Client: A tryptophan stands out at this site on the GrlR family regulatory protein from Vibrio, with several residues of my antibody Fv gathered around it.

The target sequence is: MKEGIYQVSFLSSQCICGQGILVIKDGSVNGGDSGFIYSGKLYDRQGKCHVELMVKQWNERAESIFGAIDQFQLTLEANRVGDDHFTATGCIFNWPQARLTIEGQYLAQAA

The starting Fv is: VH: QVQLQQSGAELVRPGTSVKVSCKASGYTFTSFLMEWIKQRPGQGLEWIGVIAPRLGITNYNEKFRVKATLTADKSSSTAYMQLSSLTSDDSAVYFCARGKLNYWGQGTLVTVSA VL: DIVMTQAAPSVPVTPGESVSISCRSSKSTDTFFFPPRIFWFLQRPGQSPQVLIYRNSKRFSGVPDRFSGSGSGTAFTLRISRVEAEDVGVYYCMQTWFGLSTFGSGTRLEIK

Co-folded model of the target and the binder:
């Protein structure tokens, strides 16, 4: 996965439910949007990129795609789509039905 | 003000099913998880499972995966729990609780008697 | 699966004294990014449980400051200073991962 700053969209099976910024650098993933912060790690296993991402509410009025939830952990598998785009799909840790997709578009090199 | 109003007590026979309701008011029903908890007489609390009413998705304590079925009706702001193949071990008070567990229903007594 | 154990099924206390209630998790609750995710509840006779402490040590709105939570890893404690008659009931710890929760066995607080 190319290091950098990405614009990201969060999608469920029923809607496009949010947009934010992610920074990928040094095996870490960090970012946020108007309601949530994201922090986590990515690691490579057999050519596949895995992401463990913690999502935490900072704005009490914000809702996730799962409702007004203050924090949750995502387990995701990311795939590159060309040089400047990725998709990541997965679910809330230990909740297989709570699925979502993150789509990312490269914006800039990280400092 | 947030309220969770549960359906009344049930007296049922072994081998049958029962459905407990939990009607929510005072907040946006689809914005919060709804959780279900069991308490046998004189005993502790057991977590049954959770539903996200917006998407209708559920998760369960493995002990209850076959026993309990959680559903939600967005149009009536009501969550439901169905218990199947009832035995005397299912006799308990059942609570619904809104996510973050700061609002609880009053409990519904289910008595399974031959 | 995580098991939450409250070793003392009951604890007697004299009003005005302090008491501690212990809870142990079968697995560590600490993570790199988050504090331990332990809740404490009080259930008075004939009532629904009420939350006292969330995220290990934070008091819920309206809970007196004589209630405090502490601990990390696998061992957690609820401390009640200057116990009052209205504090009698059963105290439960609970560990939660969002969407999956486990209660402790409960500890009854009794006035001597």
């Amino acid at each position: 996965m190319k290091e950098g700053i990405y614009q990201v969209s969060f999608l469920s099976s029923q809607c496009i439910c949010g947009q934010g910024i992610l920074v990928i650098k040094d095996g870490s993933v960090n970012g946020g949007d108007s309601g949530f912060i994201y922090s986590g790690k990515l690691y490579d296993r057999q050519g596949k990129c895995h992401v463990e991402l913690m999502v935490k509410q900072w704005n009490e009025r914000a809702e996730s795609i799962f409702g007004a939830i203050d924090q949750f952990q995502l387990t995701l598998e990311a795939n590159r789509v060309g040089d400047d785009h990725f998709t990541a799909t997965g679910c809330i840790f230990n909740w297989p039905q709570a699925r979502l997709t993150i789509e990312g578009q490269y914006l800039a090199q990280a400092a | 003000q947030v309220q969770l109003q549960q359906s009344g007590a049930e007296l049922v026979r072994p081998g049958t099913s029962v459905k407990v309701s939990c009607k929510a008011s005072g907040y946006t029903f689809t914005s919060f998880l709804m959780e279900w908890i069991k308490q046998r007489p004189g005993q502790g609390l057991e977590w049954i499972g959770v539903i996200a009413p917006r998407l209708g998705i559920t998760n369960y304590n493995e002990k209850f995966r076959v026993k309990a079925t959680l559903t939600a009706d967005k149009s009536s702001s009501t969550a439901y729990m169905q218990l199947s193949s009832l035995t005397s071990d299912d006799s308990a008070v059942y609570f619904c609780a809104r996510g973050k567990l700061n609002y609880w229903g009053q409990g519904t007594l289910v008595t399974v008697s031959a | 699966d995580i098991v939450m154990t409250q070793a003392a099924p009951s604890v007697p206390v004299t009003p005005g004294e302090s008491v501690s209630i212990s809870c142990r998790s079968s697995k560590s609750t600490d993570t790199f990014f988050f504090p331990p995710r332990i809740f404490w509840f009080l259930q008075r006779p004939g009532q629904s449980p009420q939350v006292l402490i969330y995220r290990n040590s934070k008091r819920f709105s309206g809970v007196p400051d004589r209630f405090s939570g502490s601990g990390s890893g696998t061992a957690f404690t609820l401390r009640i200073s200057r116990v009052e008659a209205e504090d009698v009931g059963v105290y439960y710890c609970m560990q939660t991962w969002f969407g999956l929760s486990t209660f402790g066995s409960g500890t009854r607080l009794e006035i001597k």

Consultant: That is target Trp95, which sits in a loop. Every structure and binding effect we discuss is computed, not measured. Numbering runs sequentially along each chain, and residues marked heavy or light belong to the antibody. Each step is compared with the parent sequence, the best design up to that point.

Client: In CDR-H2, heavy Leu55 rests against target Gln14 and Phe66. What does heavy L55Y do?

Consultant: It is predicted to bind more weakly, so the parent stays. The tyrosine keeps Gln14 but loses Phe66, and light Phe98 parts from target Ile92 and Trp95. The bulky ring may fit poorly enough to shift the interface.

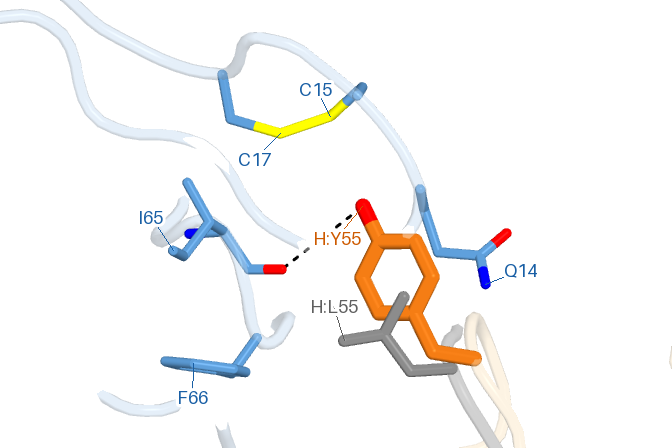
Heavy L55Y, with the old side chain gray, the new one orange, and target residues including Gln14 and Phe66 blue. The close-ups each come from a single predicted structure, whose polar contacts are dashed; the text follows the consensus of the predictions, so the two can differ.

Client: What about heavy N59D/light F33L? Heavy Asn59 touches target Trp95 and hydrogen-bonds to the backbone of target Asn94, while light Phe33, in CDR-L1, lies against target Gly40.

Consultant: The pair comes out far behind in the prediction and is dropped. No reliable binding arrangement emerges. Aspartate cannot donate a hydrogen bond as asparagine does, and leucine offers less surface than phenylalanine, so either could be responsible.

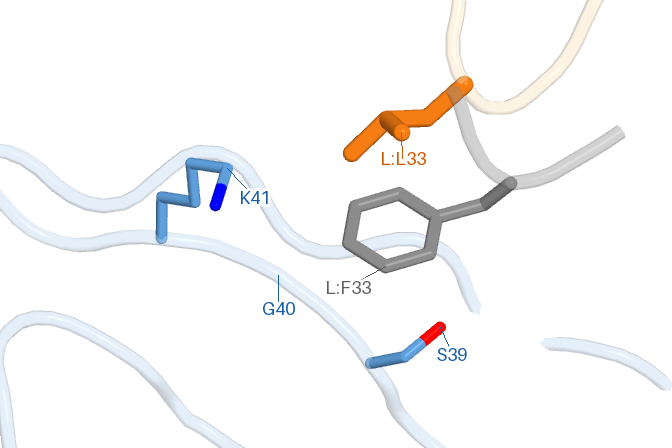
Light F33L, overlaid on the parent's pose near target Ser39, Gly40 and Lys41.

Client: Light Gly99, in CDR-L3, only grazes target Trp95. How does light G99R fare?

Consultant: It is expected to be a much weaker binder and is set aside. Its placement on the target is uncertain. There may be no room for arginine, or the loop may need glycine's flexibility.

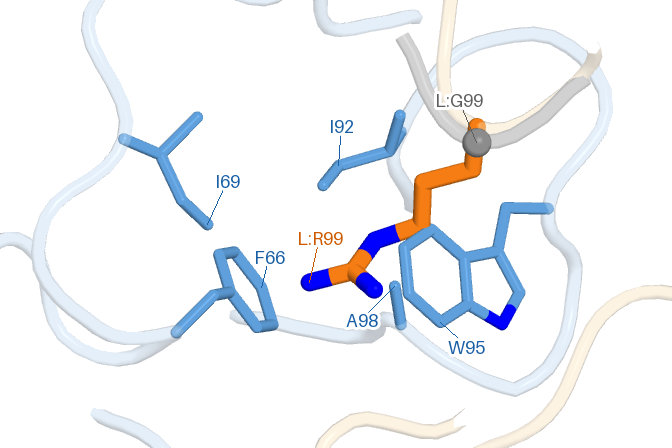
Light G99R, overlaid on the parent's pose near target Phe66, Ile92 and Trp95.

Client: And light F34L/F98N? Light Phe34 meets target Met54 and Gln71, and light Phe98 sits among target Ile69, Phe72, Ile92 and Trp95.

Consultant: It comes out about level in the prediction, so the parent stands. The leucine keeps both partners and adds target Lys56. The asparagine hydrogen-bonds to the backbone of target Gln73 and touches target Ile92 and Phe93. Light Pro35, through its backbone, and light Arg37 gain hydrogen bonds to target Gln71, while heavy Leu55 loses target Phe66. The polar gains may offset lost packing.

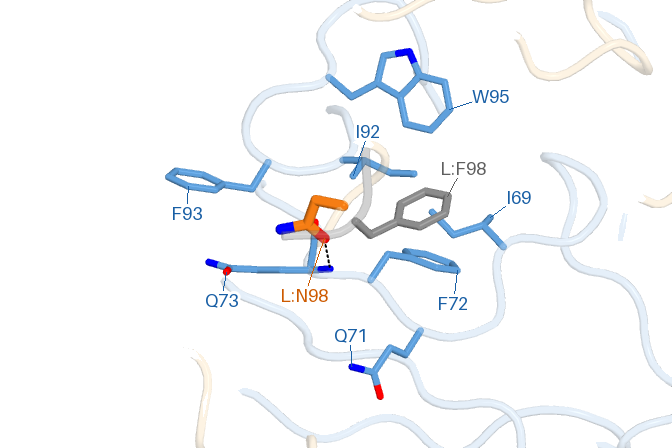
Light F98N among target Phe72, Gln73, Ile92 and Phe93.

Client: Heavy Ile57, in CDR-H2, contacts target Phe66, Trp95, Gln97 and Ala98. What happens with heavy I57F?

Consultant: That mutation is inferior by the score and is not kept. The ring holds the other partners but loses Phe66, as does heavy Leu55, and light Phe98 trades target Trp95 for Gln73. A compact, branched side chain probably fits between these target loops better.

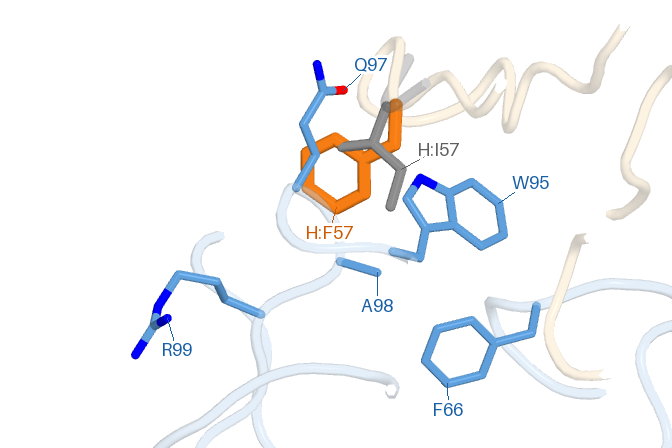
Heavy I57F beside target Phe66, Trp95, Gln97 and Ala98.

Client: Consider heavy S31I/light F34W. Heavy Ser31, in CDR-H1, hydrogen-bonds to target Glu63 and, backbone to backbone, to target Ala68. Light Phe34 lies on target Met54 and Gln71.

Consultant: Weaker binding is predicted, and neither mutation is retained. Isoleucine preserves the backbone bond but merely touches Glu63. Tryptophan adds target Ile37 and Lys56, yet heavy Leu55 loses target Phe66, and light Phe98 loses target Ile92 and Trp95. The missing hydroxyl or the larger ring could be the cause.

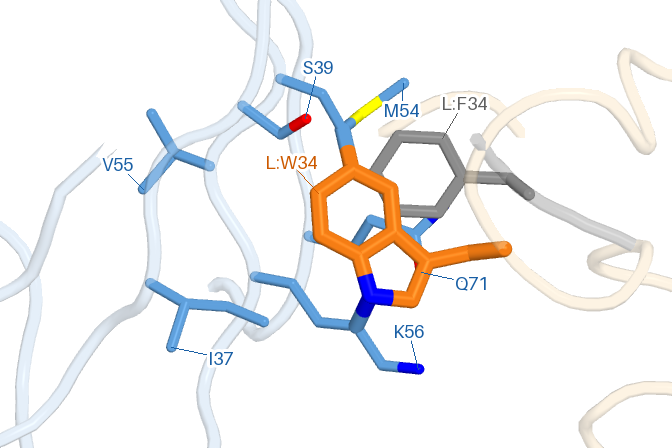
Light F34W near target Ile37, Met54, Lys56 and Gln71.

Client: Suppose that same replacement of light Phe34 comes as heavy V50A/light F34W. Heavy Val50, in CDR-H2, leans on target Trp95.

Consultant: This version is far inferior by the score and is discarded, with no dependable structure to inspect. Since the previous step shares the tryptophan and suffers less, I suspect that alanine leaves a gap beside Trp95, though neither mutation is tested alone.

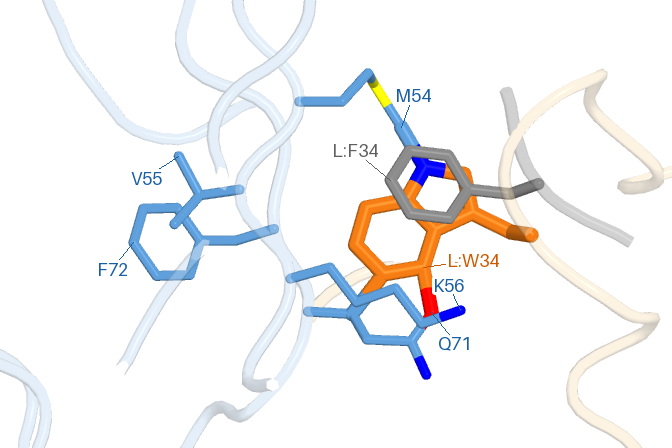
Light F34W with target Met54, Lys56, Gln71 and Phe72.

Client: What of light R37A/R55F? Light Arg37 brushes target Gln71, and light Arg55, in CDR-L2, forms a salt bridge with target Asp70.

Consultant: It is predicted to bind much more weakly, so both arginines stay. The complex is too uncertain to read contacts from. Removing positive charges near an acidic loop is a plausible cause.

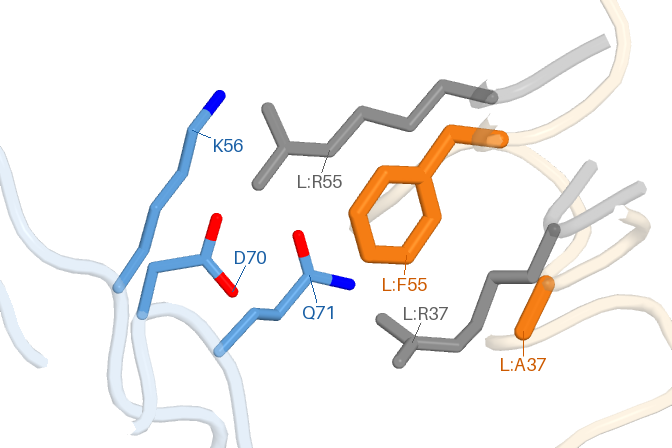
Light R37A/R55F near target Lys56, Asp70 and Gln71.

Client: How about heavy I57S/light F98R? Both original residues touch target Trp95, with the isoleucine also on target Phe66 and the phenylalanine on target Ile69, Phe72 and Ile92.

Consultant: The prediction puts it far behind the parent, which remains. It finds no convincing seat on the target. Serine may leave a hollow, or arginine may bring charge into greasy surroundings.

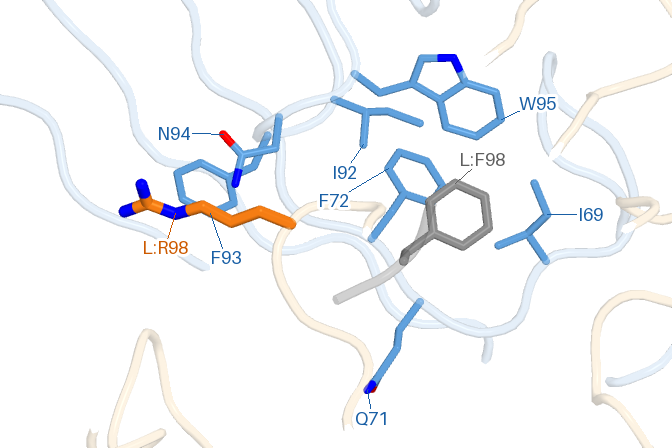
Light F98R, overlaid on the parent's pose near target Ile69, Phe72, Ile92 and Trp95.

Client: And light P35D/F98N? Light Pro35, in CDR-L1, has no lasting target contact, and light Phe98 occupies that same hydrophobic patch.

Consultant: It is expected to be a stronger binder and becomes the parent sequence. The aspartate forms a salt bridge with target Lys56, and its backbone hydrogen-bonds to target Gln71. The asparagine again bonds to the backbone of target Gln73 and touches Ile92 and Phe93. Light Phe32 reaches target Met54, and light Phe33 moves from target Gly40 to Ile37 and Tyr38, although heavy Ala52 and Leu55 lose target Trp95 and Phe66, respectively. The new charge pair may help, but the credit belongs to both mutations together.

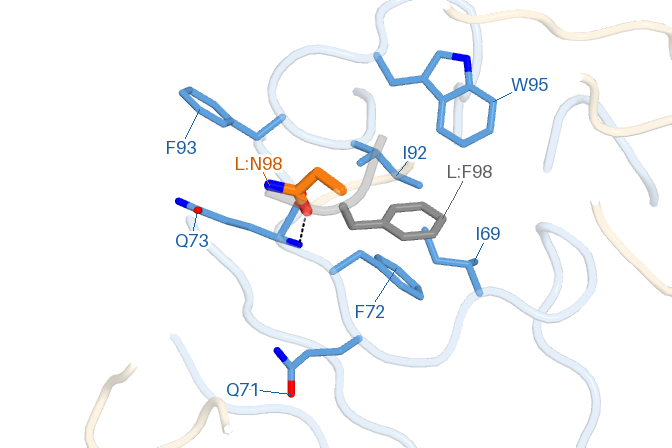
Light F98N beside target Gln73, Ile92, Phe93 and Trp95.

Client: In this parent, heavy Ser31 has its backbone bond to target Ala68, and heavy Leu33 touches target Ile69. What does heavy S31N/L33I do?

Consultant: Predicted binding is essentially unchanged, and the pair is not adopted. Isoleucine keeps Ile69, while asparagine loses the backbone bond and only skims target Glu63 and Gly67. That bond may contribute little here.

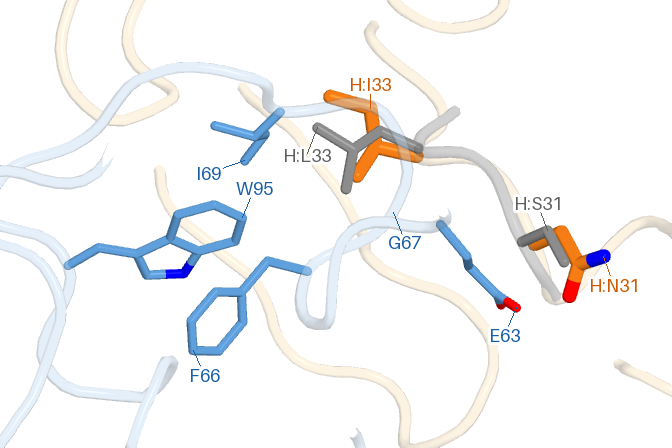
Heavy S31N/L33I near target Glu63, Gly67 and Ile69.

Client: Heavy Leu55 now lies against target Ser13 and Gln14. How does heavy L55E fare?

Consultant: It comes out ahead in the prediction and is carried forward. Glutamate hydrogen-bonds to target Ser12 and nestles against it, Gln14 and Phe66. A slender chain with a polar tip seems to suit this partly polar spot better than leucine or a bulky tyrosine.

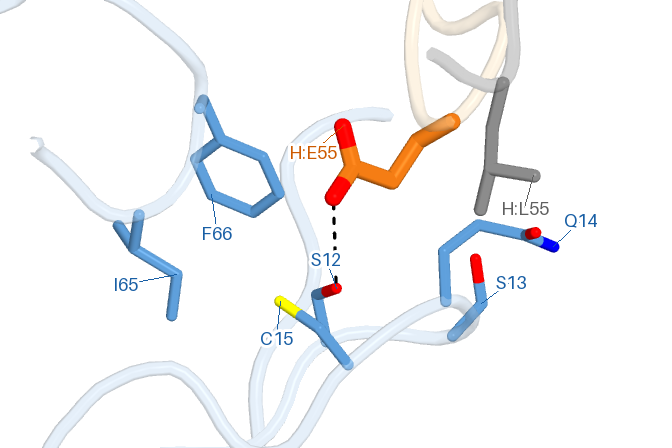
Heavy L55E among target Ser12, Ser13, Gln14 and Phe66.

Client: What about light N98L? Light Asn98 now hydrogen-bonds to both backbone and side chain of target Gln73, and touches target Ile92 and Phe93.

Consultant: The variant is expected to be a weaker binder, so asparagine stays. Leucine contacts only target Phe72. Light Arg37 gains a bond to the backbone of target Gln71, but light Arg55 loses a salt bridge with target Glu60. Leucine is close to asparagine in size, so the lost hydrogen bonding is the likely cost.

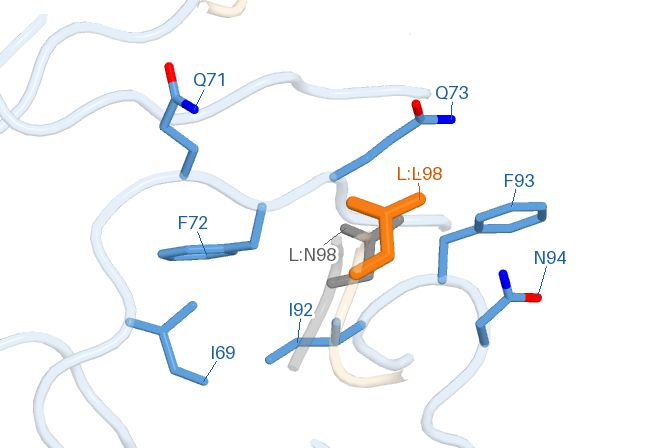
Light N98L near target Phe72, Gln73, Ile92 and Phe93.

Client: Take heavy K100L/light R55K. Heavy Lys100, in CDR-H3, touches target Ala68. Light Arg55 hydrogen-bonds to target Gln57 and pairs with target Glu60 and Asp70.

Consultant: It roughly ties by the score, leaving the parent in place. Leucine makes no persistent contact, and the new lysine loses Gln57 but keeps both salt bridges. Positive charge appears to be the main requirement at light position 55.

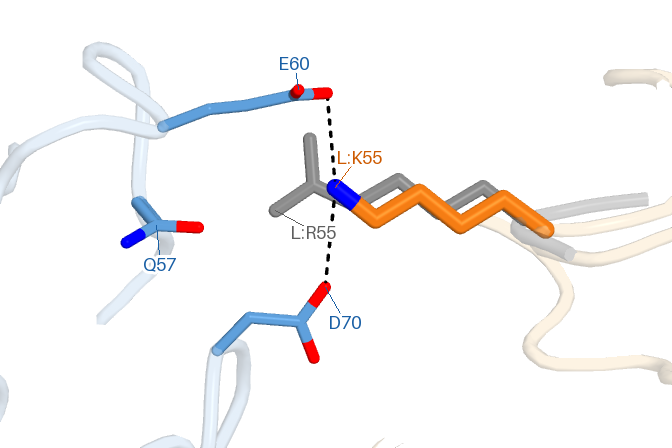
Light R55K with target Gln57, Glu60 and Asp70.

Client: Light Thr96, in CDR-L3, has no consistent contact with the target. What does light T96R do?

Consultant: It is predicted to bind more tightly and joins the parent sequence. Arginine makes no stable target contact either, though light Tyr54, in the framework, gains a hydrogen bond to target Glu60. The effect may be indirect; the contacts do not show how it arises.

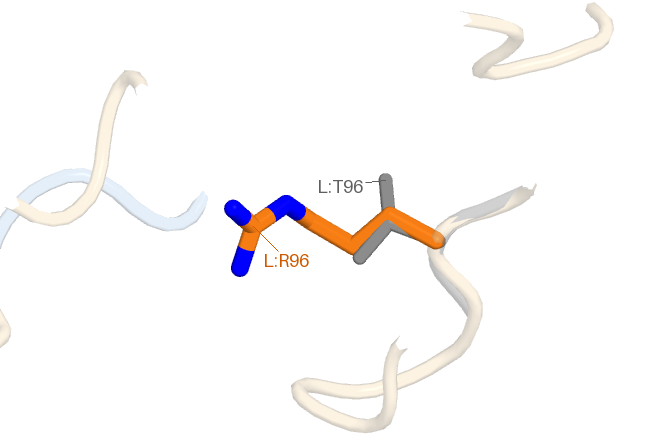
Light T96R, with no target residue close enough to draw.

Client: Which design is best overall?

Consultant: The one carrying heavy L55E and light P35D/T96R/F98N. It is far superior to the start by the score, and its interface is predicted with confidence.

Its sequence is: VH: QVQLQQSGAELVRPGTSVKVSCKASGYTFTSFLMEWIKQRPGQGLEWIGVIAPREGITNYNEKFRVKATLTADKSSSTAYMQLSSLTSDDSAVYFCARGKLNYWGQGTLVTVSA VL: DIVMTQAAPSVPVTPGESVSISCRSSKSTDTFFFDPRIFWFLQRPGQSPQVLIYRNSKRFSGVPDRFSGSGSGTAFTLRISRVEAEDVGVYYCMQRWNGLSTFGSGTRLEIK

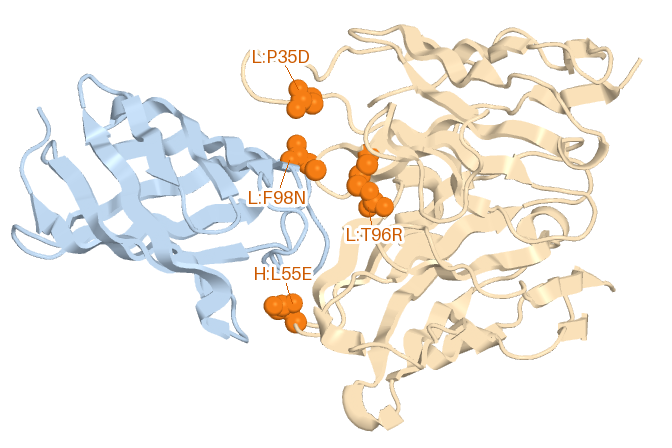
The whole final complex, with the target pale blue, the binder pale orange, and side chains that differ from the start as orange spheres.

Client: So what does this target want from a binder?

Consultant: The predictions favor compact hydrophobic side chains around target Trp95, supplied by heavy Val50 and Ile57, with heavy Asn59 bonding to the neighboring backbone. Light Phe32, Phe33 and Phe34 cover the strand surface around target Met54.

Elsewhere they favor matched polar partners: heavy Glu55 for target Ser12, light Asn98 for the backbone of target Gln73, and light Asp35 for target Lys56. Target Glu60 and Asp70 call for positive charge, provided by light Arg37, Arg55 and Lys58. Light Arg96 is also favored, for unclear reasons.

They argue against aromatic rings at heavy 55 and 57, leucine at light 98, and arginine in place of light Gly99. With less certainty, since the mutations come in pairs, they also discourage tryptophan at light 34, arginine at light 98, shrinking heavy Val50 or Ile57, and stripping positive charge from beside the target's acidic loop.